User: What is the target, and where does the binder sit?

Reply: It is a metal-sulfur cluster assembly factor from Verrucomicrobiota. The binder, an antibody Fv, sits on short helices and loops near its C-terminus. Every structure and outcome here is computed, not measured.

User: Here are the sequences.

Target: MIREEALWEALRRVVDPELGCNIVDLGLVYELECREDRVRVHMTTTNPGCPLEGVLVAGAQQALLSVPGVTEAEVIVVHDPPWHPGLVRPEGWSDLHARD

Starting Fv: VH: DVQLQESGPSLVKPSQTLSLTCSVTGDSVSRGFWSWIRKFPGNRLEYMGFVGYNGNTDYNPSLKSRISITRDTSKNQYYLDLNSVTTEDTATYYCANLLTFYWGQGTLVTVSA VL: DIVLTQSPATLSVTPGNSVSLSCRASQSVSKRLHWYQQKSHESPRLLIKYASERVSGIPSRFSGSGSGTDFTLSINSVETEDFGMYFCQQFHQLPYTFGGGTKLEIK

Predicted complex (target, then binder):
Amino acid sequence: MIREEALWEALRRVVDPELGCNIVDLGLVYELECREDRVRVHMTTTNPGCPLEGVLVAGAQQALLSVPGVTEAEVIVVHDPPWHPGLVRPEGWSDLHARD
Amino acid sequence: DVQLQESGPSLVKPSQTLSLTCSVTGDSVSRGFWSWIRKFPGNRLEYMGFVGYNGNTDYNPSLKSRISITRDTSKNQYYLDLNSVTTEDTATYYCANLLTFYWGQGTLVTVSA
Amino acid sequence: DIVLTQSPATLSVTPGNSVSLSCRASQSVSKRLHWYQQKSHESPRLLIKYASERVSGIPSRFSGSGSGTDFTLSINSVETEDFGMYFCQQFHQLPYTFGGGTKLEIK
């Protein structure tokens, strides 16, 4: 039995390289579903057409597959609704600035 | 100990520009995002827009042609300019950070001839 | 825009009784809804974030529930300091929108 909390913990290890904050605290993860050994995530990026989208998708997929019991992980990028700063959880807010 | 404080005129004539300042202490306007919200007579709240840490803005489409939100990081202030006001723009204006939920005290702006 | 409809507009209650305030969204906002309290001459105060997460320092008599389009703020055993305006706000998408408010007043 895969624990949903373990999936969220894994996703928190994925850091947006532009903002330096994990994708969960940035509010980039819109949905997380787990059925048996298969996981599906709907996530977004801070900008449509972000050149780092592939890196974030690959990172999220690898993080989910690292959870014991997960054999398949599907990461779907969505842009509706578009991401906005109000989705950021307070824990991630102190790092909302462009990196040098 | 974060404080936001609105300042500016309390009376503006129709067709003029309403200009307000939010002074921030205890936090930096170079981080997060900084919003303007107004409350009309009758207690209706309206999100007006924000300016973010990277200088990007978002404006409520209902105001997009009339609104500008800017910041001055050296003064730790951000601003509202609302052009071509009418009596329908009479409201209490709040500056607020909707990530940290700190709000200013609000300032009533009356638009009348 | 997402329209938030709060009901009732005014709720009269005797202190000690419990009440529920409704907020309905014109489309799903998932759990991306906040509840605020605003007393006379004060700024809005966040009570509940993400539909059900009580903010630190808010009395346990306040609770939130719901997801999607129907949301409820419950106040168990209303106290005299609870009278004032209550607003819901969605942050699912821009522009953020607020409900019209419920005035909680002494019966």
């Amino acid at each position: 039995m895969i624990r949903e909390e373990a999936l969220w913990e894994a996703l928190r290890r994925v850091v947006d390289p532009e903002l330096g904050c994990n994708i969960v605290d940035l509010g980039l993860v819109y949905e997380l579903e787990c059925r048996e050994d298969r996981v599906r995530v709907h996530m977004t990026t801070t900008n449509p057409g972000c050149p780092l989208e592939g890196v974030l998708v690959a990172g999220a997929q690898q993080a989910l597959l690292s959870v014991p019991g997960v054999t398949e992980a599907e990461v779907i990028v969505v842009h509706d609704p578009p991401w906005h700063p109000g989705l950021v959880r307070p824990e991630g807010w102190s790092d909302l600035h462009a990196r040098d | 100990d974060v404080q936001l404080q609105e300042s500016g005129p309390s009376l503006v004539k129709p067709s003029q520009t309403l200009s307000l300042t939010c002074s921030v202490t205890g936090d930096s306007v170079s981080r997060g995002f900084w919003s303007w919200i107004r409350k009309f007579p009758g207690n209706r709240l309206e999100y007006m827009g924000f300016v973010g840490y990277n200088g990007n803005t978002d404006y409520n489409p209902s105001l997009k042609s009339r609104i500008s939100i800017t910041r001055d990081t050296s003064k730790n202030q951000y601003y509202l300019d609302l052009n071509s006001v009418t009596t329908e723009d009479t409201a209490t204006y709040y500056c607020a950070n909707l990530l940290t939920f700190y709000w200013g005290q609000g300032t009533l702006v009356t638009v009348s001839a | 825009d997402i329209v938030l409809t709060q009901s009732p507009a005014t709720l009269s209650v005797t202190p000690g009784n419990s009440v529920s305030l409704s907020c309905r969204a014109s489309q799903s906002v998932s759990k991306r809804l906040h509840w605020y309290q605003q007393k006379s001459h004060e700024s809005p105060r966040l009570l509940i974030k993400y539909a059900s997460e009580r903010v630190s320092g808010i009395p346990s008599r306040f609770s939130g529930s719901g997801s999607g389009t129907d949301f409820t703020l419950s106040i168990n055993s209303v106290e005299t300091e609870d009278f004032g305006m209550y607003f819901c706000q969605q942050f699912h998408q821009l522009p953020y929108t607020f409900g019209g408010g419920t005035k909680l007043e002494i019966k």

Reply: Numbering runs sequentially along each chain, without an antibody scheme. Binder residues are marked heavy or light; unmarked ones are the target's.

User: Heavy F33 rests against P85 and G86. Is F to A at position 33 likely to gain or lose affinity?

Reply: Likely neither, so the starting design remains the running best. Alanine only grazes P85 and W93, suggesting the ring contributes little.

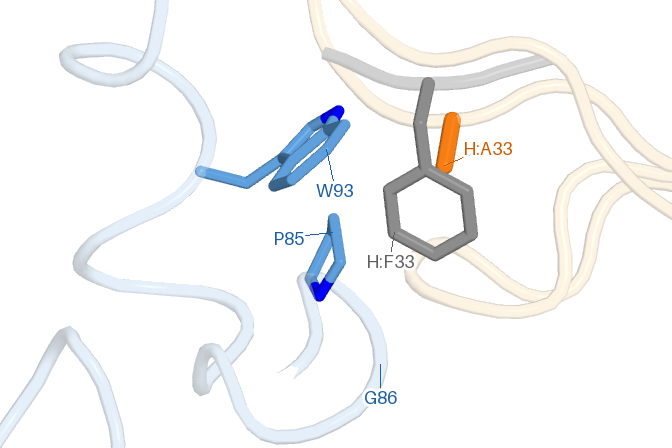
Heavy F to A at position 33 near P85, G86 and W93, with the old side chain gray, the new orange and target residues blue. Dashes in these pictures mark polar contacts in a single prediction; the text counts only contacts that most of the models share.

User: Light L94 lies against H84. How does L to N at position 94 fare against the running best?

Reply: Far worse, by prediction. No reliable pose emerges, so the reason is uncertain, but a polar amide may replace leucine's hydrophobic surface poorly.

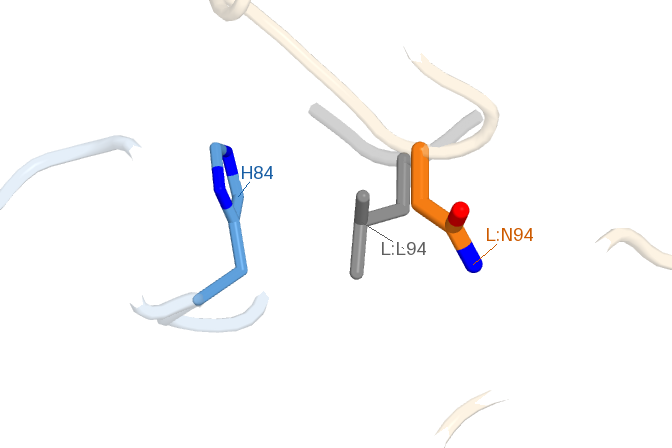
Light L to N at position 94, beside H84.

User: Heavy Y53 touches L96 and H97. How would Y to N at position 53 change the interaction?

Reply: It is predicted to strengthen it, making this the running best. Asparagine meets W93, heavy R31 hydrogen-bonds to H97, and light S30 and light R32 reach Y30, though the light CDR3 loses hydrogen bonds to H84 and G86. Removing the bulky ring may let the Fv resettle.

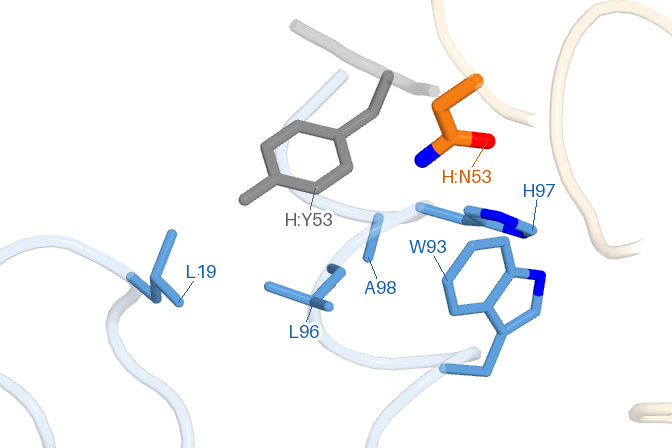
Heavy Y to N at position 53, near W93, L96 and H97.

User: Light F91 now leans on L87. Is F to D at position 91 harmful or helpful?

Reply: Very harmful, the prediction says. Aspartate scarcely reaches H84 and L87, and heavy R31 loses its bond to H97. Burying a charge beside leucine probably costs more than a new salt bridge from light K31 to E4 repays.

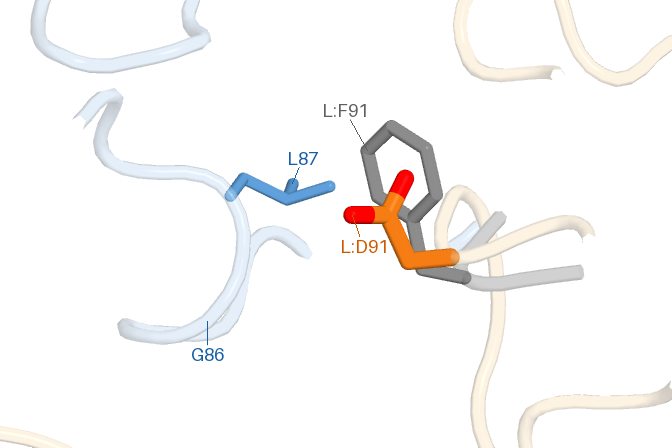
Light F to D at position 91, near G86 and L87.

User: Back to light L94, against H84. Is L to K at position 94 likely to gain or lose affinity?

Reply: Likely to lose a great deal. Again the pose is unreliable. Lysine is long enough, so its charge may be the problem.

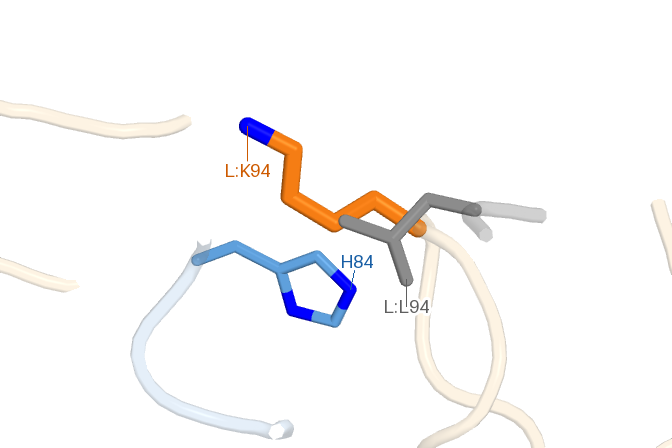
Light L to K at position 94, beside H84.

User: Light H92 contacts P81. How does H to F at position 92 fare?

Reply: It is predicted to fare far better and becomes the running best. Phenylalanine keeps P81 and adds Y30, which light R32 stops packing against. A nonpolar ring plausibly suits these proline and tyrosine surfaces better than polar histidine.

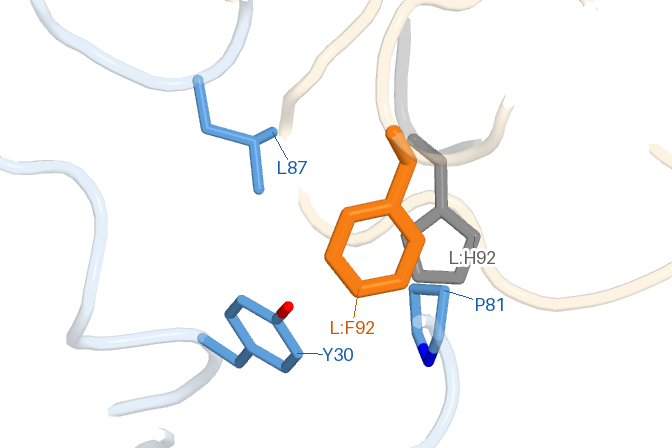
Light H to F at position 92, near Y30, P81 and L87.

User: Heavy F101 has no lasting target contact. How would F to Y at position 101 change the interaction?

Reply: It likely wouldn't, and the running best stands. Tyrosine also stays clear of the target.

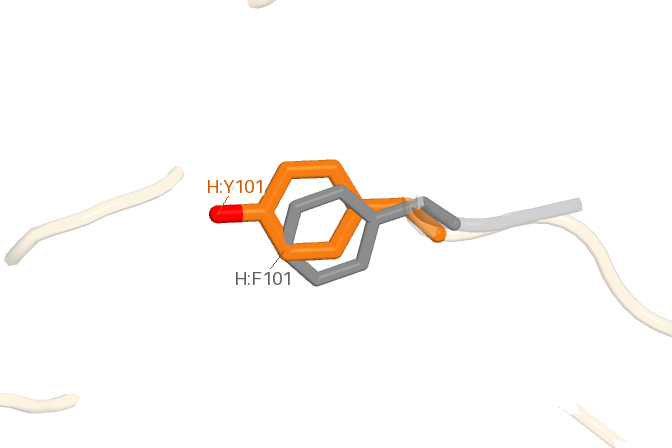
Heavy F to Y at position 101, with no target residue close enough to draw.

User: Take heavy F to I at position 33, N to D at 54 and L to Q at 99, with light F to H at 91. The old residues touch, respectively, P85 and G86, nothing steadily, W93, and H84 through a backbone hydrogen bond. Harmful or helpful?

Reply: Helpful, by prediction, and all four join the running best. Heavy I33 keeps the old contacts, while heavy D54 makes none. Heavy Q99 hydrogen-bonds to the P85 and V88 backbone and lies against G86 and W93. Light H91 bonds to the G86 backbone, and light R32 to that of L87. Pairing with exposed backbone may explain the gain, but this mutant cannot divide the credit.

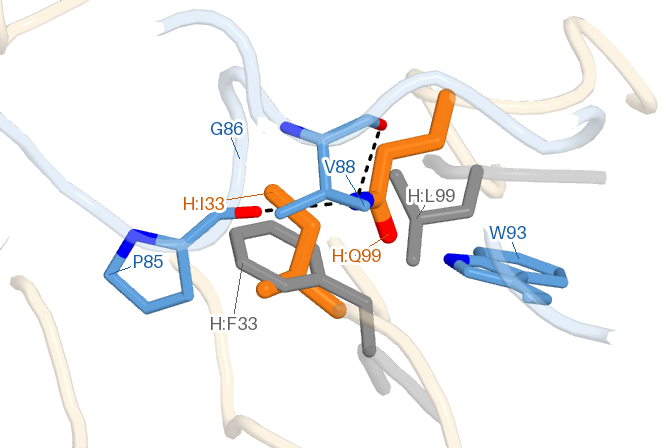
Heavy L to Q at position 99 and F to I at 33, near P85, G86, V88 and W93.

User: Consider heavy G to K at position 32 and I to L at 33, with light R to A at 32 and F to I at 92. The glycine grazes W93, the isoleucine covers P85 and G86, the arginine holds L87 near R89, and the phenylalanine spans Y30 and P81. Gain or loss?

Reply: Likely a large loss of affinity. Heavy K32 reaches W93, but heavy L33 keeps only P85, light I92 only Y30, and light A32 nothing. These losses may add up.

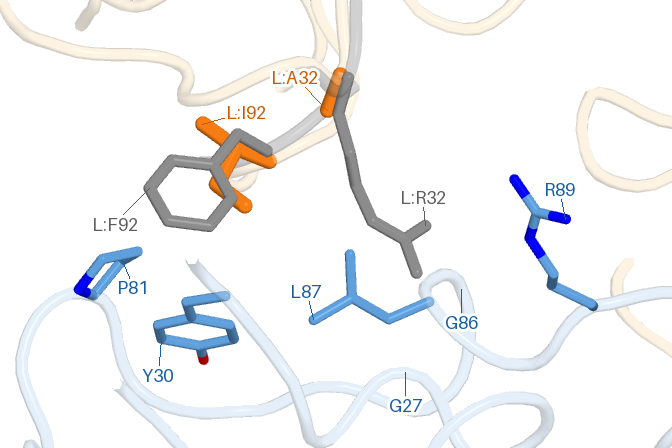
Light F to I at position 92 and R to A at 32, near Y30, P81, L87 and R89.

User: Heavy Q99 bonds to the P85 and V88 backbone and touches G86 and W93. How does Q to L at position 99 fare alone?

Reply: It is predicted to fare worse. Leucine still touches G86 and W93, but its side chain cannot hydrogen-bond. This reversal suggests that glutamine's amide matters.

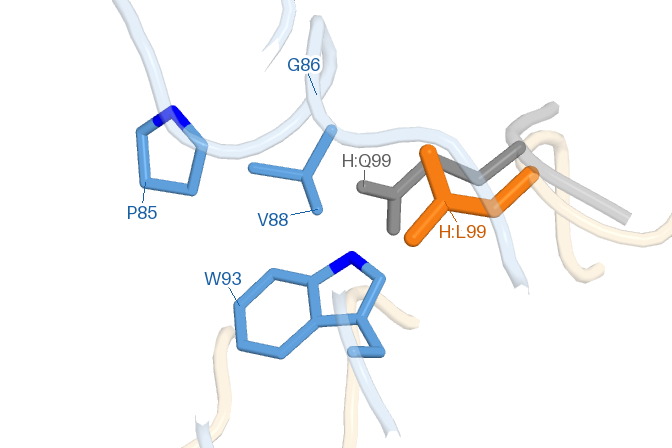
Heavy Q to L at position 99, near P85, G86, V88 and W93.

User: Light Y96 lies against H84 and hydrogen-bonds to it. How would Y to I at position 96 change the interaction?

Reply: It likely wouldn't, so tyrosine stays. Isoleucine has no stable target contact, but the backbones of light H91 and light F92 bond to H84, perhaps compensating.

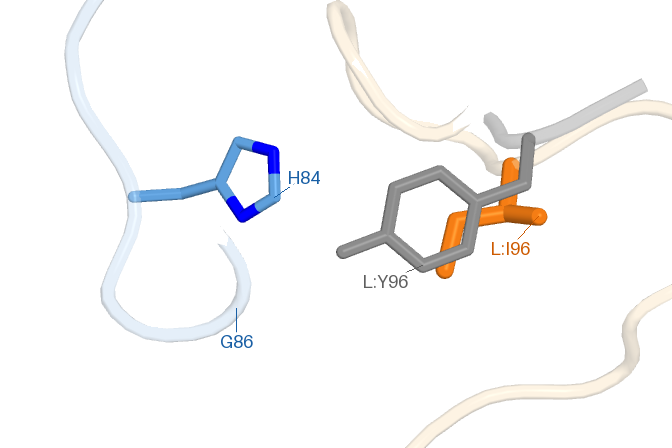
Light Y to I at position 96, near H84 and G86.

User: Take heavy I to T at position 33 and Q to Y at 99, with light H to T at 91 and Y to T at 96. The first three old residues meet the stretch around G86, and the fourth holds H84. Harmful or helpful?

Reply: Harmful, the prediction says. Heavy T33 keeps only P85, heavy Y99 rests on P90 and W93, light T91 bonds to H84 through its backbone, and light T96 loses contact. The missing bonds to the P85, G86 and V88 backbone may be responsible.

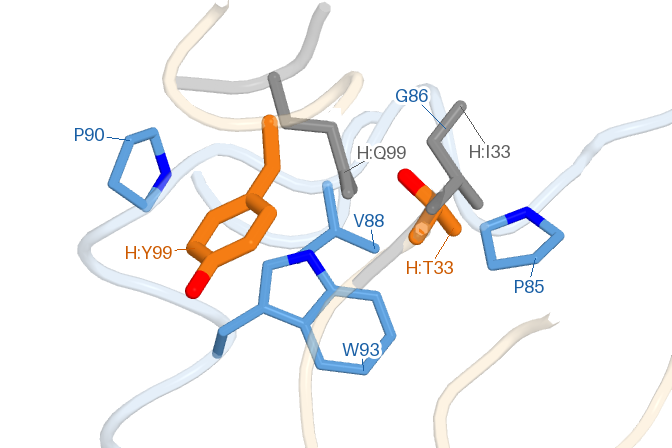
Heavy Q to Y at position 99 and I to T at 33, near P85, G86, P90 and W93.

User: Consider heavy G to N at position 32, Q to L at 99 and F to D at 101, with light F to Y at 92. The old residues respectively graze W93, bond to P85 and V88, touch nothing steadily, and span Y30 and P81. Gain or loss?

Reply: Likely a large loss of affinity. Heavy N32 hydrogen-bonds to W93, but heavy L99 touches only P90 and light Y92 only P81, while heavy D101 stays clear. Losing glutamine probably explains only part, since that alone costs less.

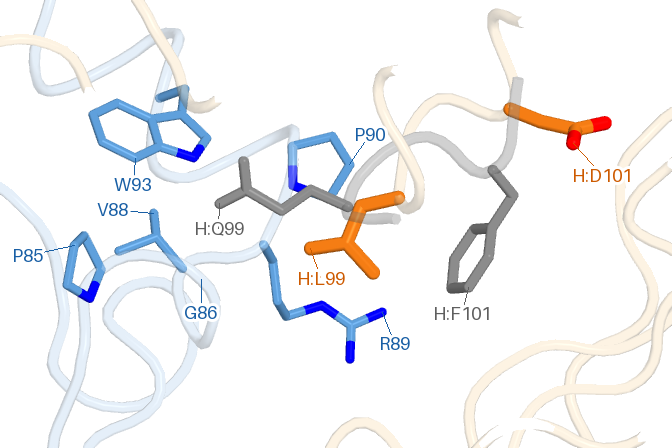
Heavy Q to L at position 99 and F to D at 101, with P85, V88, P90 and W93.

User: Light L94 still lies against H84. How does L to T at position 94 fare?

Reply: Worse, by prediction, though threonine keeps that contact. Taken with asparagine and lysine, this suggests H84 prefers a sizeable nonpolar neighbor.

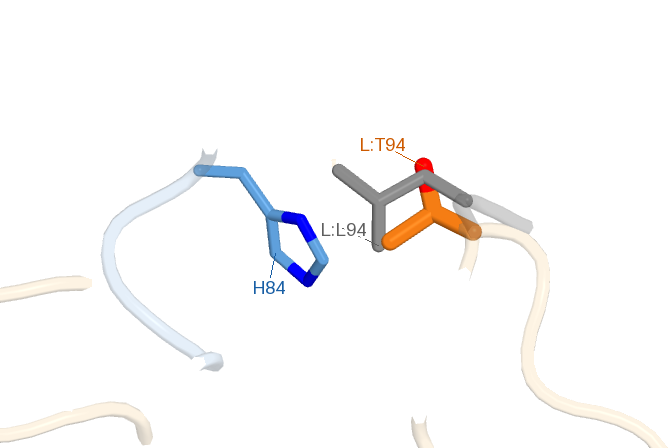
Light L to T at position 94, beside H84.

User: Light Y96 holds H84. How would Y to S at position 96 change the interaction?

Reply: It is expected to weaken it. Serine loses contact, and light H91 shifts from G86 to H84. Isoleucine causes similar changes without a penalty, so contacts don't explain the difference; hydrophobic bulk may support the loop.

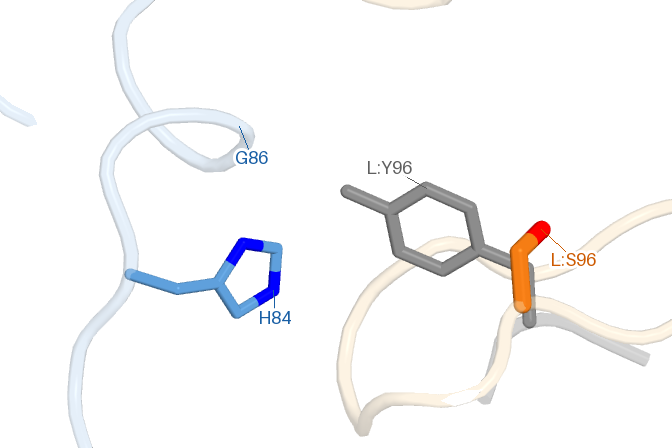
Light Y to S at position 96, near H84 and G86.

User: Take heavy R to S at position 31, I to H at 33 and Q to L at 99, with light H to L at 91. The arginine rests on W93 and H97, and the others meet the stretch around G86. Harmful or helpful?

Reply: Very harmful, by prediction. Heavy S31 loses contact, heavy H33 moves to W93, heavy L99 touches G86 and W93 without hydrogen bonds, and light L91 just brushes L87. Losing packing and backbone bonds together probably compounds the cost.

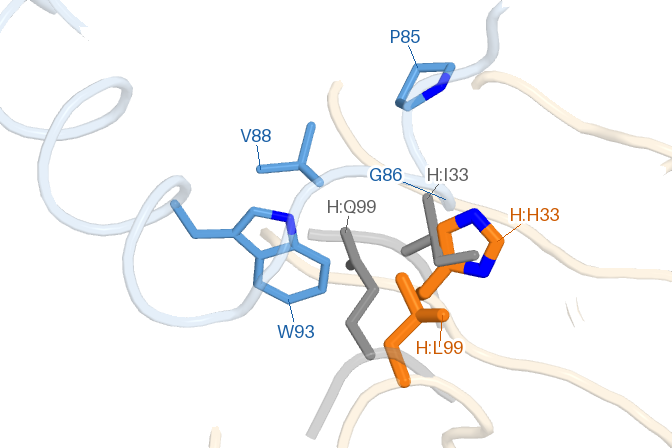
Heavy Q to L at position 99 and I to H at 33, near P85, G86, V88 and W93.

User: Consider heavy I to L at position 33, with light R to T at 32, K to H at 49 and E to L at 53. The isoleucine covers P85 and G86, the arginine holds L87, the lysine has no steady contact, and the glutamate forms a salt bridge with R89. Gain or loss?

Reply: Likely a large loss of affinity. Heavy L33 keeps only P85, and none of the new light residues holds the target. Releasing L87 and R89 is a plausible cause, though neither loss is isolated.

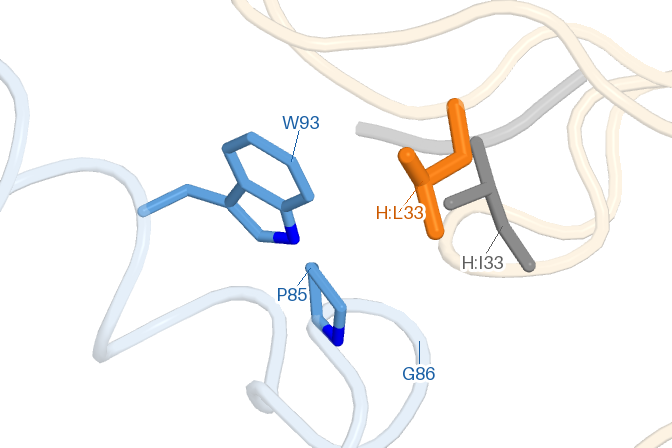
Heavy I to L at position 33, near P85, G86 and W93.

User: Which design is best overall?

Reply: The one with heavy I33, N53, D54 and Q99, plus light H91 and F92. It is predicted to bind far better than the start, with a confidently modelled interface.

Its sequence: VH: DVQLQESGPSLVKPSQTLSLTCSVTGDSVSRGIWSWIRKFPGNRLEYMGFVGNDGNTDYNPSLKSRISITRDTSKNQYYLDLNSVTTEDTATYYCANLQTFYWGQGTLVTVSA VL: DIVLTQSPATLSVTPGNSVSLSCRASQSVSKRLHWYQQKSHESPRLLIKYASERVSGIPSRFSGSGSGTDFTLSINSVETEDFGMYFCQQHFQLPYTFGGGTKLEIK

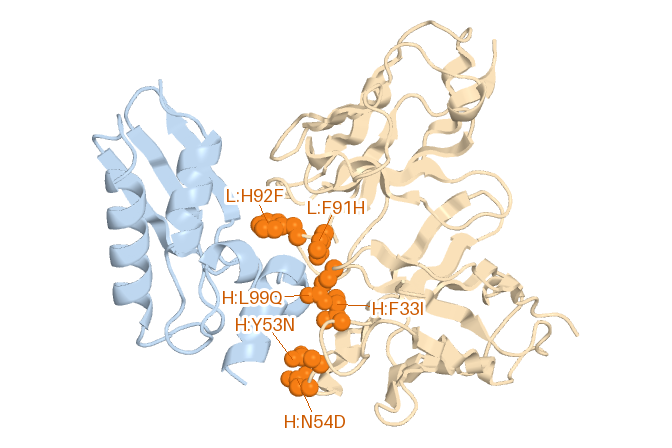
The final complex, with the target pale blue, the binder pale orange and changed side chains as orange spheres.

User: What does this target want from a binder?

Reply: The predictions favor nonpolar packing beside hydrogen bonds to the target's backbone: phenylalanine at light 92 for Y30 and P81, leucine at light 94 for H84, and glutamine at heavy 99 for P85 and V88. They prefer asparagine to tyrosine at heavy 53, and tyrosine or isoleucine at light 96.

With less certainty, since these change only in groups, they favor keeping light H91 on G86, light R32 on L87, light E53 opposite R89, and heavy R31 on W93 and H97. They argue against aspartate at light 91, polar or charged side chains at light 94, serine at light 96, and leucine at heavy 99.